# Changing a minibinder for FtsQ/DivIB

The target is an FtsQ/DivIB C-terminal domain-containing cell division protein from Bacteria candidate phyla.

Target sequence: MDEEGRVLSEERRAVVPGVPVISGLTEEELVSMRTSPGPKARAAVALIRALLRSGNALAAEISEIDMSRPEGPVLYTVDGVEVRLGAEDWDERLARLEGVLAQVATQDVSGVDLRFKDQVVLRRGPVR

Starting minibinder: MSKKEREELMELAIEMLDKQIKILKKIRKLADSDDEEEKEELKKLIREFQFVSKFLHFIMMILN

Here is the predicted structure of the unmutated complex.
């Protein structure tokens, strides 16, 4: 049992009824959203708008948006692929993601990193 | 939250409901299909509907 009490890894999330699609806000952030939405809540709304602009293909494939990461939002697909979106340029980055969805679906990809200019960095499944 | 921000969130919520109506109409058209390609499309539409529903819930939490 680690002194920090944290699980060292989380299993990939499946879509589960009643589980929020947007995670990573604290109880204080959630309570204050109505009166004074904080930066994570505002970012989540902006990301929702960007997802709506990018078309419905991504919506069918994304199961969760994690707002807790210091480098910016991380998306998870229904197949458990981790997508590191980062904190900016979401329209452009989501367009790059859409461009590789077929490749991600047919190759043993566990992660996609969109944070680097003009690149899509793919991480393959578990390395032995 | 400012009045302008609240109006923008309301407009977003309305847009999302409109999208759900359109998705549901497509689901209705494919509900009894025997075609494998259409069955797969139906699964994607249901996931899309559910995903939009969760976004709407999040927006309504802010508006509440």
């Amino acid at each position: 049992m680690d002194e920090e009490g944290r699980v060292l890894s989380e299993e990939r999330r499946a879509v589960v009824p009643g589980v929020p699609v947007i995670s990573g806000l604290t109880e204080e952030e959630l309570v204050s959203m109505r009166t004074s939405p904080g930066p994570k809540a505002r970012a989540a709304v902006a990301l929702i708008r960007a997802l709506l602009r990018s078309g419905n293909a991504l919506a069918a494939e994304i199961s969760e948006i994690d707002m807790s990461r210091p480098e910016g939002p991380v998306l998870y697909t229904v197949d458990g692929v981790e997508v590191r979106l980062g904190a900016e340029d979401w329209d452009e980055r989501l367009a790059r993601l859409e461009g590789v969805l077929a490749q991600v679906a047919t190759q043993d990809v566990s992660g996609v990193d969109l944070r680097f200019k003009d690149q899509v960095v793919l991480r393959r499944g578990p390395v032995r | 939250m400012s009045k302008k921000e609240r109006e923008e969130l309301m407009e977003l919520a309305i847009e999302m409901l409109d999208k759900q109506i359109k998705i549901l109409k497509k689901i209705r058209k494919l509900a009894d299909s025997d075609d494998e390609e259409e069955k797969e499309e139906l699964k994607k539409l249901i996931r899309e509907f559910q995903f939009v529903s969760k976004f709407l819930h999040f927006i309504m939490m802010i508006l509440n």

Every structure and binding effect here is computed, and none has been measured.

## Round 1

What happens with E8R in the binder's first helix and F58Y in its second? Predicted affinity falls sharply against the starting design, our reference. Glu8 had hydrogen-bonded to target Arg49 through a backbone contact, while Phe58 lay against target Ile22, Met33, Ala44 and Ile48. The variant has no reliable placement. Either a positive charge near Arg49 or a hydroxyl in a greasy pocket could be responsible.

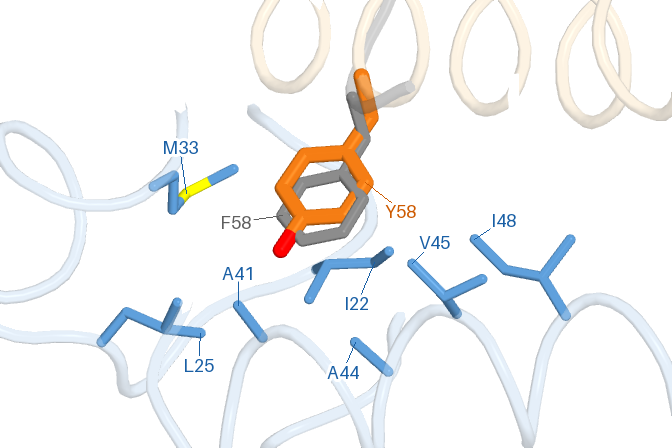
F58Y, overlaid on the earlier pose near target Ile22, Met33 and Ile48, with the old side chain gray, the new orange and target residues blue. Each close-up shows one of several predicted models, with close polar atoms joined by dashes; a bond that most other predictions lack is treated as absent in the text.

## Round 2

How does M1Y, at the binder's tip, fare? It is predicted to diminish binding greatly. Met1 touched target Pro37 and made a backbone hydrogen bond with Thr35. With tyrosine, the complex becomes uncertain. A rigid ring may fit less easily than a flexible chain.

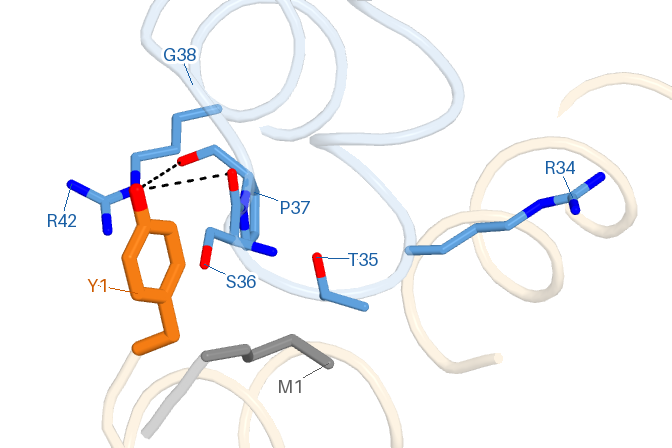
M1Y near target Thr35 and Pro37.

## Round 3

What about L12I, K19E, E48H and F58I together? Predicted affinity drops steeply. The original residues met target Arg49, Leu52, Ala59 and the Ile22 pocket, respectively. No trustworthy pose emerges. Isoleucine may fill that pocket poorly, but no change is isolated.

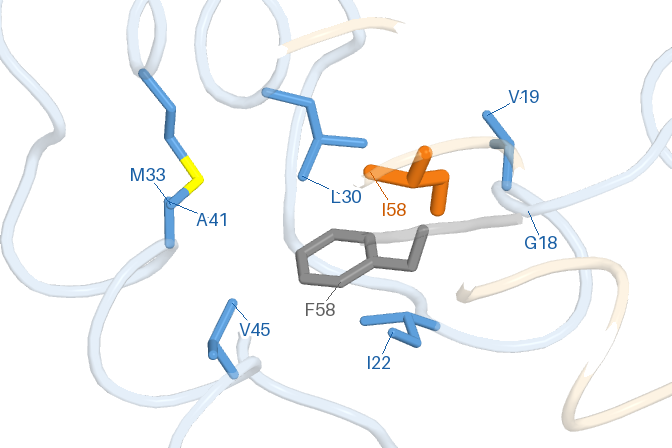
F58I with target Ile22, Met33 and Val45.

## Round 4

Where do R47Y, F55Y, F58M and N64D lead? They bring a large fall in predicted affinity. Binder Arg47 had a salt bridge to target Glu61 and a hydrogen bond to the Ala60 backbone. Both phenylalanines met nonpolar surfaces, and Asn64 only grazed target Arg34. Tyrosine cannot supply that salt bridge, though with the new pose unresolved, the cause stays open.

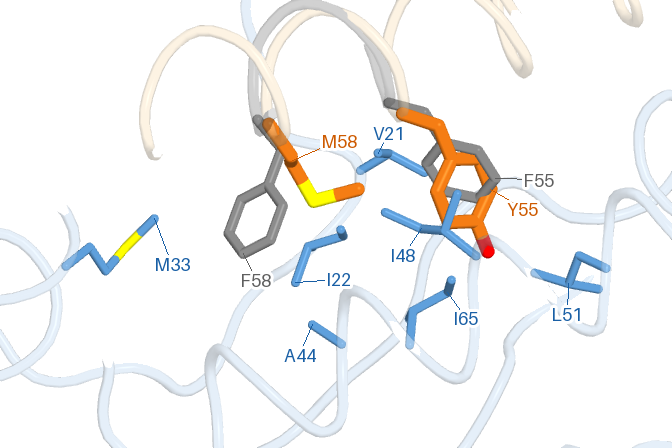
F55Y and F58M, overlaid on the earlier pose near target Val21, Ile22, Met33 and Ile48.

## Round 5

What does I59L do in the second helix? It is predicted to boost binding greatly and becomes the reference. Both side chains rest against target Val45, so the differences appear elsewhere. Binder Phe51 gains target Ile48 and Leu52, and Lys54 gains target Pro20. Meanwhile, binder Leu9, Lys19 and Phe55 lose their hold on target Val45, Leu52 and Val21, respectively. Leucine branches farther from the backbone and suits helices, which may let this one settle better.

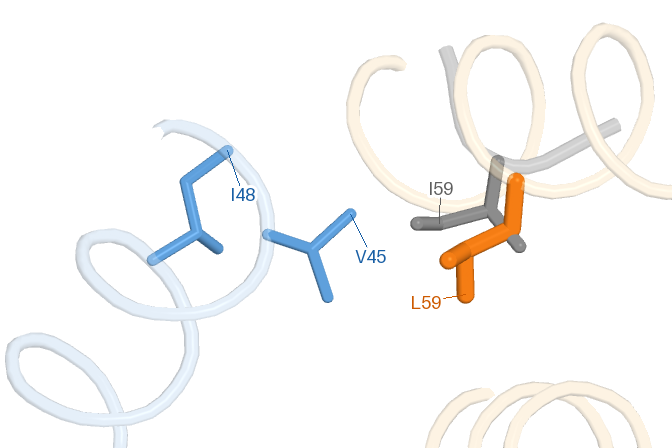
I59L beside target Val45 and Ile48.

## Round 6

How do E48D, F51R, V52M and F58A play out? Predicted affinity falls far below the reference, and the binder sits differently. Its Phe51 and Phe58 had occupied broad hydrophobic patches. Now Arg51 meets target Ser23, and Ala58 meets target Leu30 and Pro37. Binder Asp48 and Met52, at formerly marginal positions, touch target Val21. Losing both rings plausibly removes the anchors of the original pose.

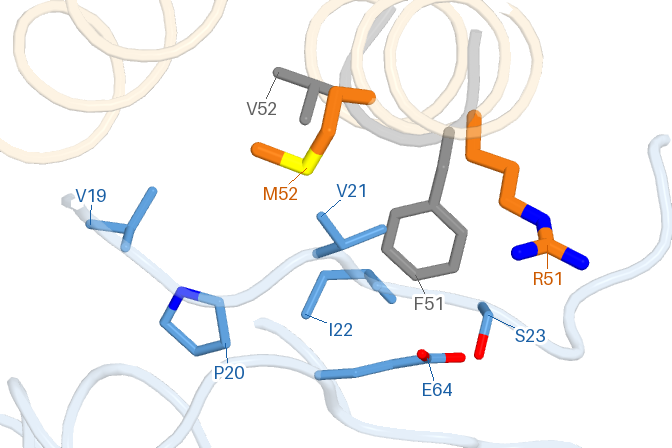
F51R and V52M near target Val21 and Ser23, with the old binder overlaid on the new pose.

## Round 7

What follows from K54R, which keeps the charge? Predicted affinity falls. Binder Lys54 lay along target Pro20 and Val21, whereas arginine only brushes Val19 and Val21. In this setting, the broader tip seems to sit less snugly against the target's loop.

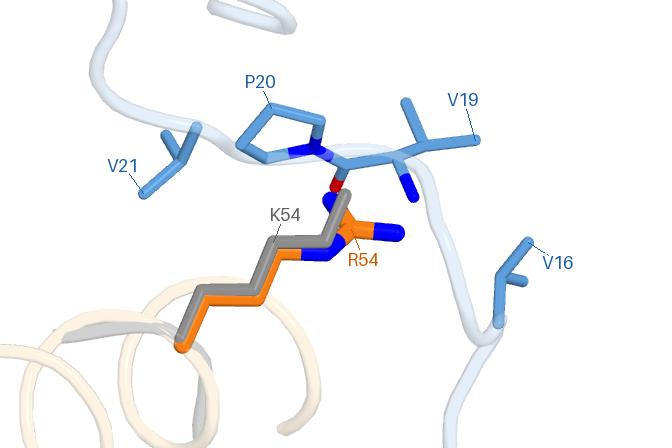
K54R by target Val19, Pro20 and Val21.

## Round 8

What if K44A, K54I, F55G and M61V arrive together? They are predicted to diminish binding considerably. Binder position 44 stays marginal, Ile54 keeps target Pro20 but loses Val21, and Val61 keeps target Met33. Phe55 had covered target Val45, Ile48 and Leu52, while glycine scarcely reaches Ile48. Binder Phe51 also loses target Val21 and Ile62. Glycine may destabilize the helix, though it cannot be singled out.

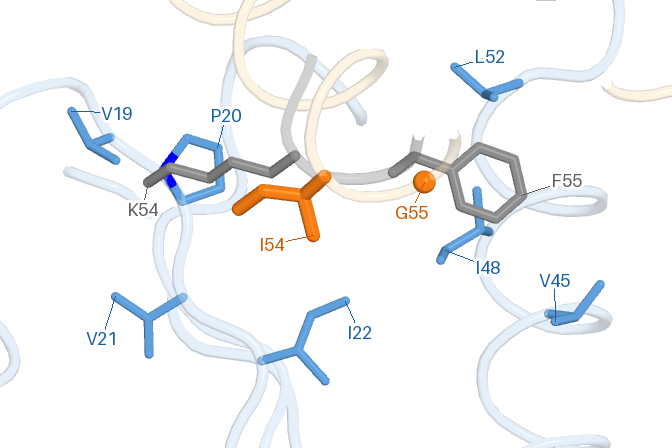
K54I and F55G near target Pro20, Val21 and Ile48.

## Round 9

And E5D, L9R, F51N and V52D? Predicted affinity plunges, leaving no dependable complex. Binder Glu5 had formed a salt bridge with target Arg42, Leu9 and Val52 were peripheral, and Phe51 was surrounded by nonpolar residues. The shorter acid may reach poorly, and the other changes make an oily face polar.

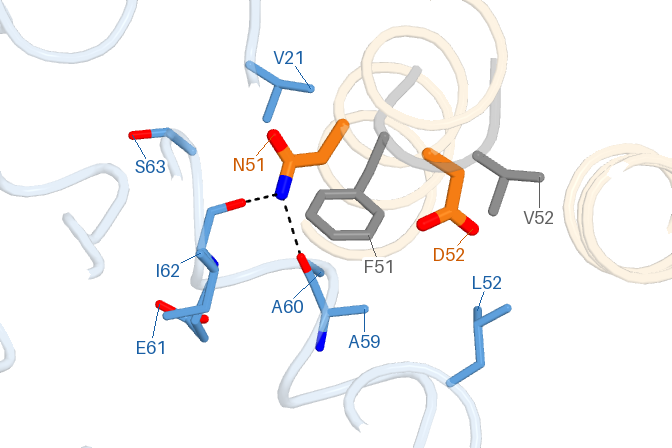
F51N and V52D near target Val21, Leu52 and Ala59.

## Round 10

What difference does the added hydroxyl of F51Y make? It is predicted to diminish binding severely. Binder Phe51 nestled among target Val21, Ile48, Leu52, Ala59 and Ile62, and the tyrosine variant cannot be placed with confidence. This site probably lacks room or a partner for a polar group, consistent with the losses when arginine or asparagine was present.

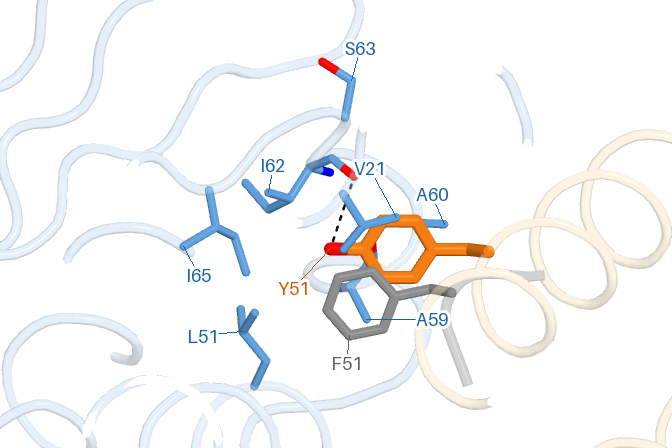
F51Y among target Val21, Ala59 and Ile62.

## Round 11

How does the binder respond to K44R and F55A? Predicted affinity rises, and the pair joins the reference. Arg44 rests on target Ala60, which lysine only skimmed. Ala55 keeps target Ile48 but gives up Val45 and Leu52. The first helix re-engages, with binder Glu8, Leu9 and Lys19 meeting target Arg49, Val45 and Leu52, although binder Phe51, Lys54 and Phe58 each shed some contact.

A small side chain may let that helix approach, and alanine, unlike glycine, favors helical structure. Neither change is tested alone, but the ring at 55 appears dispensable here.

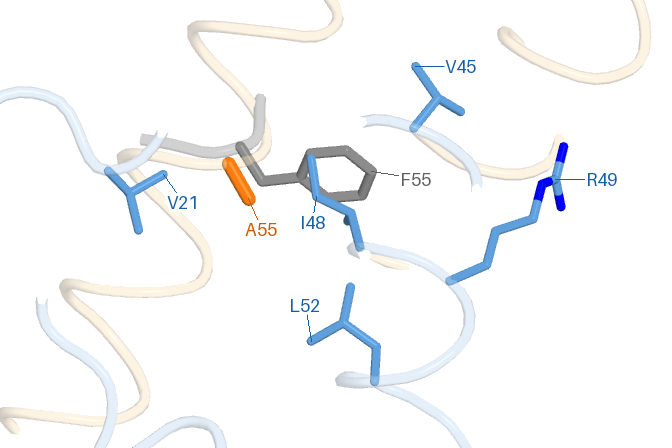
F55A near target Val45, Ile48 and Leu52.

## Round 12

What comes of R44V and K54V? The result is a steep fall in predicted affinity. Binder Val44 hardly reaches target Ala60. Lys54 had touched target Val21 and hydrogen-bonded to the Val19 backbone; valine meets Pro20 and Ile22 instead and cannot donate that bond. Binder Phe51 also loses target Val21 and Leu52. Long, polar-tipped chains seem to suit these edges better.

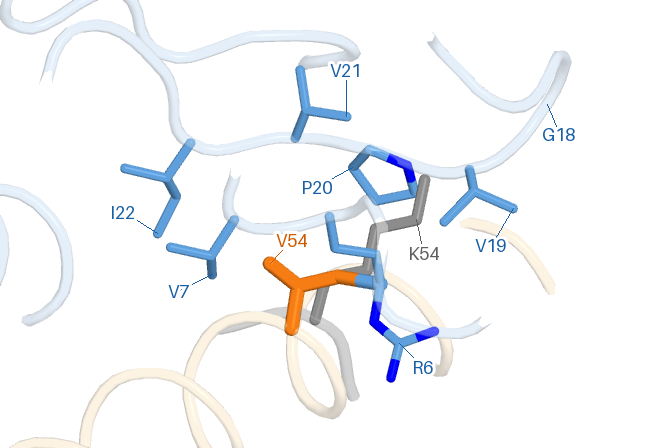
K54V beside target Val19, Pro20 and Ile22.

## Round 13

What does I62M do near the binder's end? Predicted affinity holds about level, and the reference stays. Methionine keeps isoleucine's contacts with target Met33 and Pro37 and adds Val45, while binder Met1 regains its backbone bond to target Thr35. These additions bring no evident benefit.

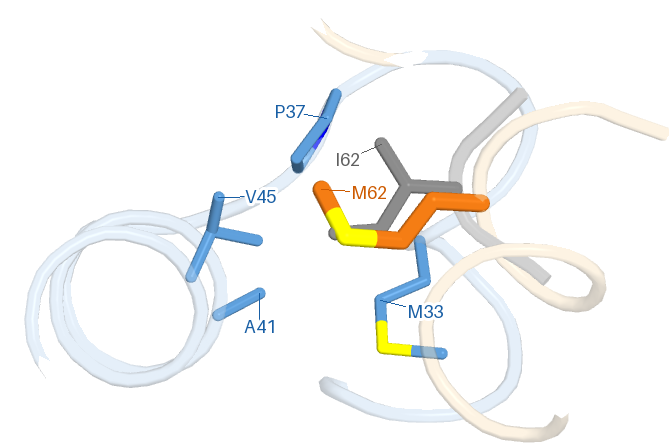
I62M with target Met33, Pro37 and Val45.

## Round 14

And I62Y at the same position? This change is predicted to diminish binding. Tyrosine retains target Met33 and Pro37, adds Ala41 and Val45, and hydrogen-bonds to the backbone of Ala41 and Arg42. However, binder Phe58 loses target Ala41, and Phe51 loses target Leu52. The bulky ring may gain its contacts at the anchors' expense.

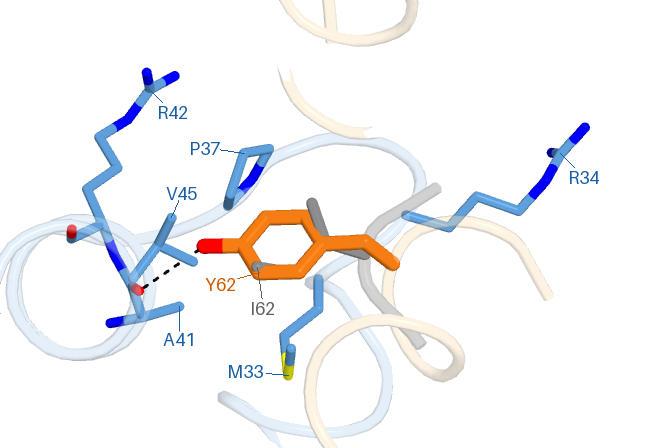
I62Y among target Met33, Ala41, Arg42 and Val45.

## Round 15

What happens when K19M, E36K, K54R and I62M are combined? They are predicted to boost binding, and all enter the reference. Binder Met19 keeps target Leu52, now with an uncharged chain, and position 36 has no lasting target contact before or after. Met62 again adds target Val45. Binder Arg54 extends lysine's backbone hydrogen bonding from target Val19 to Pro20 and Ser63, while lying along Pro20 and Val21.

Arginine behaves differently than in round 7, perhaps because its neighbor at 55 is now alanine. Still, no single change can claim the gain.

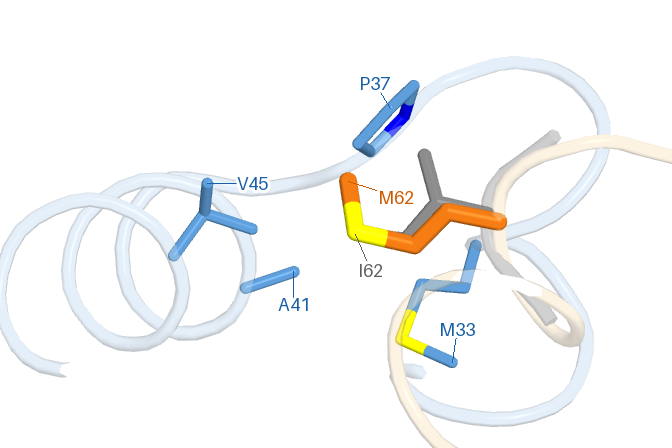
I62M near target Met33, Pro37, Ala41 and Val45.

## Round 16

Where do E8R and M19Y take the first helix? Predicted affinity falls. Arg8 loses glutamate's hydrogen bond and only grazes target Arg49. Tyr19 trades methionine's contact with target Leu52 for a hydrogen bond to Asn56, and binder Phe51 loses target Ile65. Charge repulsion or lost nonpolar contact could explain the decline.

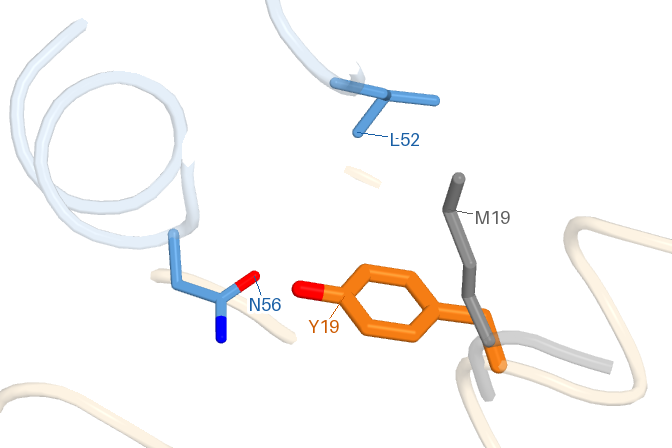
M19Y near target Leu52 and Asn56.

## What does this target want?

The best design comes from round 15 and carries K19M, E36K, K44R, K54R, F55A, I59L and I62M. Its modelled interface is confident, and its predicted affinity is far above the start's.

Final minibinder: MSKKEREELMELAIEMLDMQIKILKKIRKLADSDDKEEKEELKRLIREFQFVSRALHFLMMMLN

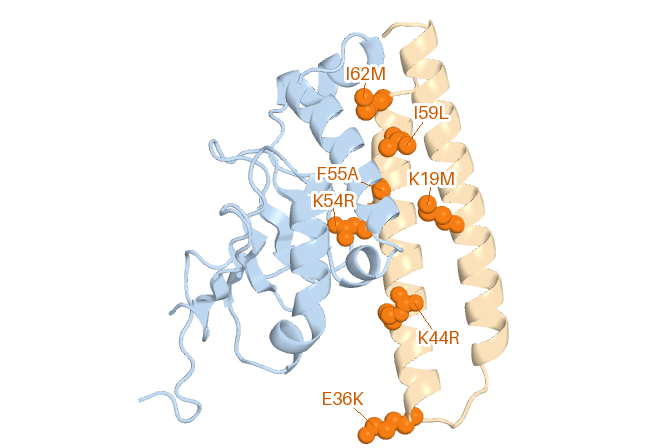
The final complex, with the target pale blue, the binder pale orange and side chains differing from the start as orange spheres.

The predictions favor two phenylalanine anchors on the binder's second helix: Phe51 against target Val21, Leu51, Leu52, Ala59, Ile62 and Ile65, and Phe58 against target Ile22, Leu25, Met33, Ala41 and Ala44. Between and beside them, the binder does well with a small alanine at 55, leucine at 59, and methionine or isoleucine at 62.

At the edges, they favor long basic side chains: binder Arg44 and Arg47 by target Ala60 and Glu61, and arginine or lysine at 54, depending on its surroundings, for the Val19 loop's backbone. The best design also keeps Met1 by target Pro37, Glu5 and Glu8 facing target Arg42 and Arg49, and Met16 and Met19 against target Leu52.

They disfavor tyrosine at binder positions 1, 51 and 62. On the weaker evidence of combined changes, they also argue against replacing Phe58, arginine at 8, glycine at 55, and short branched residues at 54. Extra contacts seem worthwhile only while the anchors stay seated.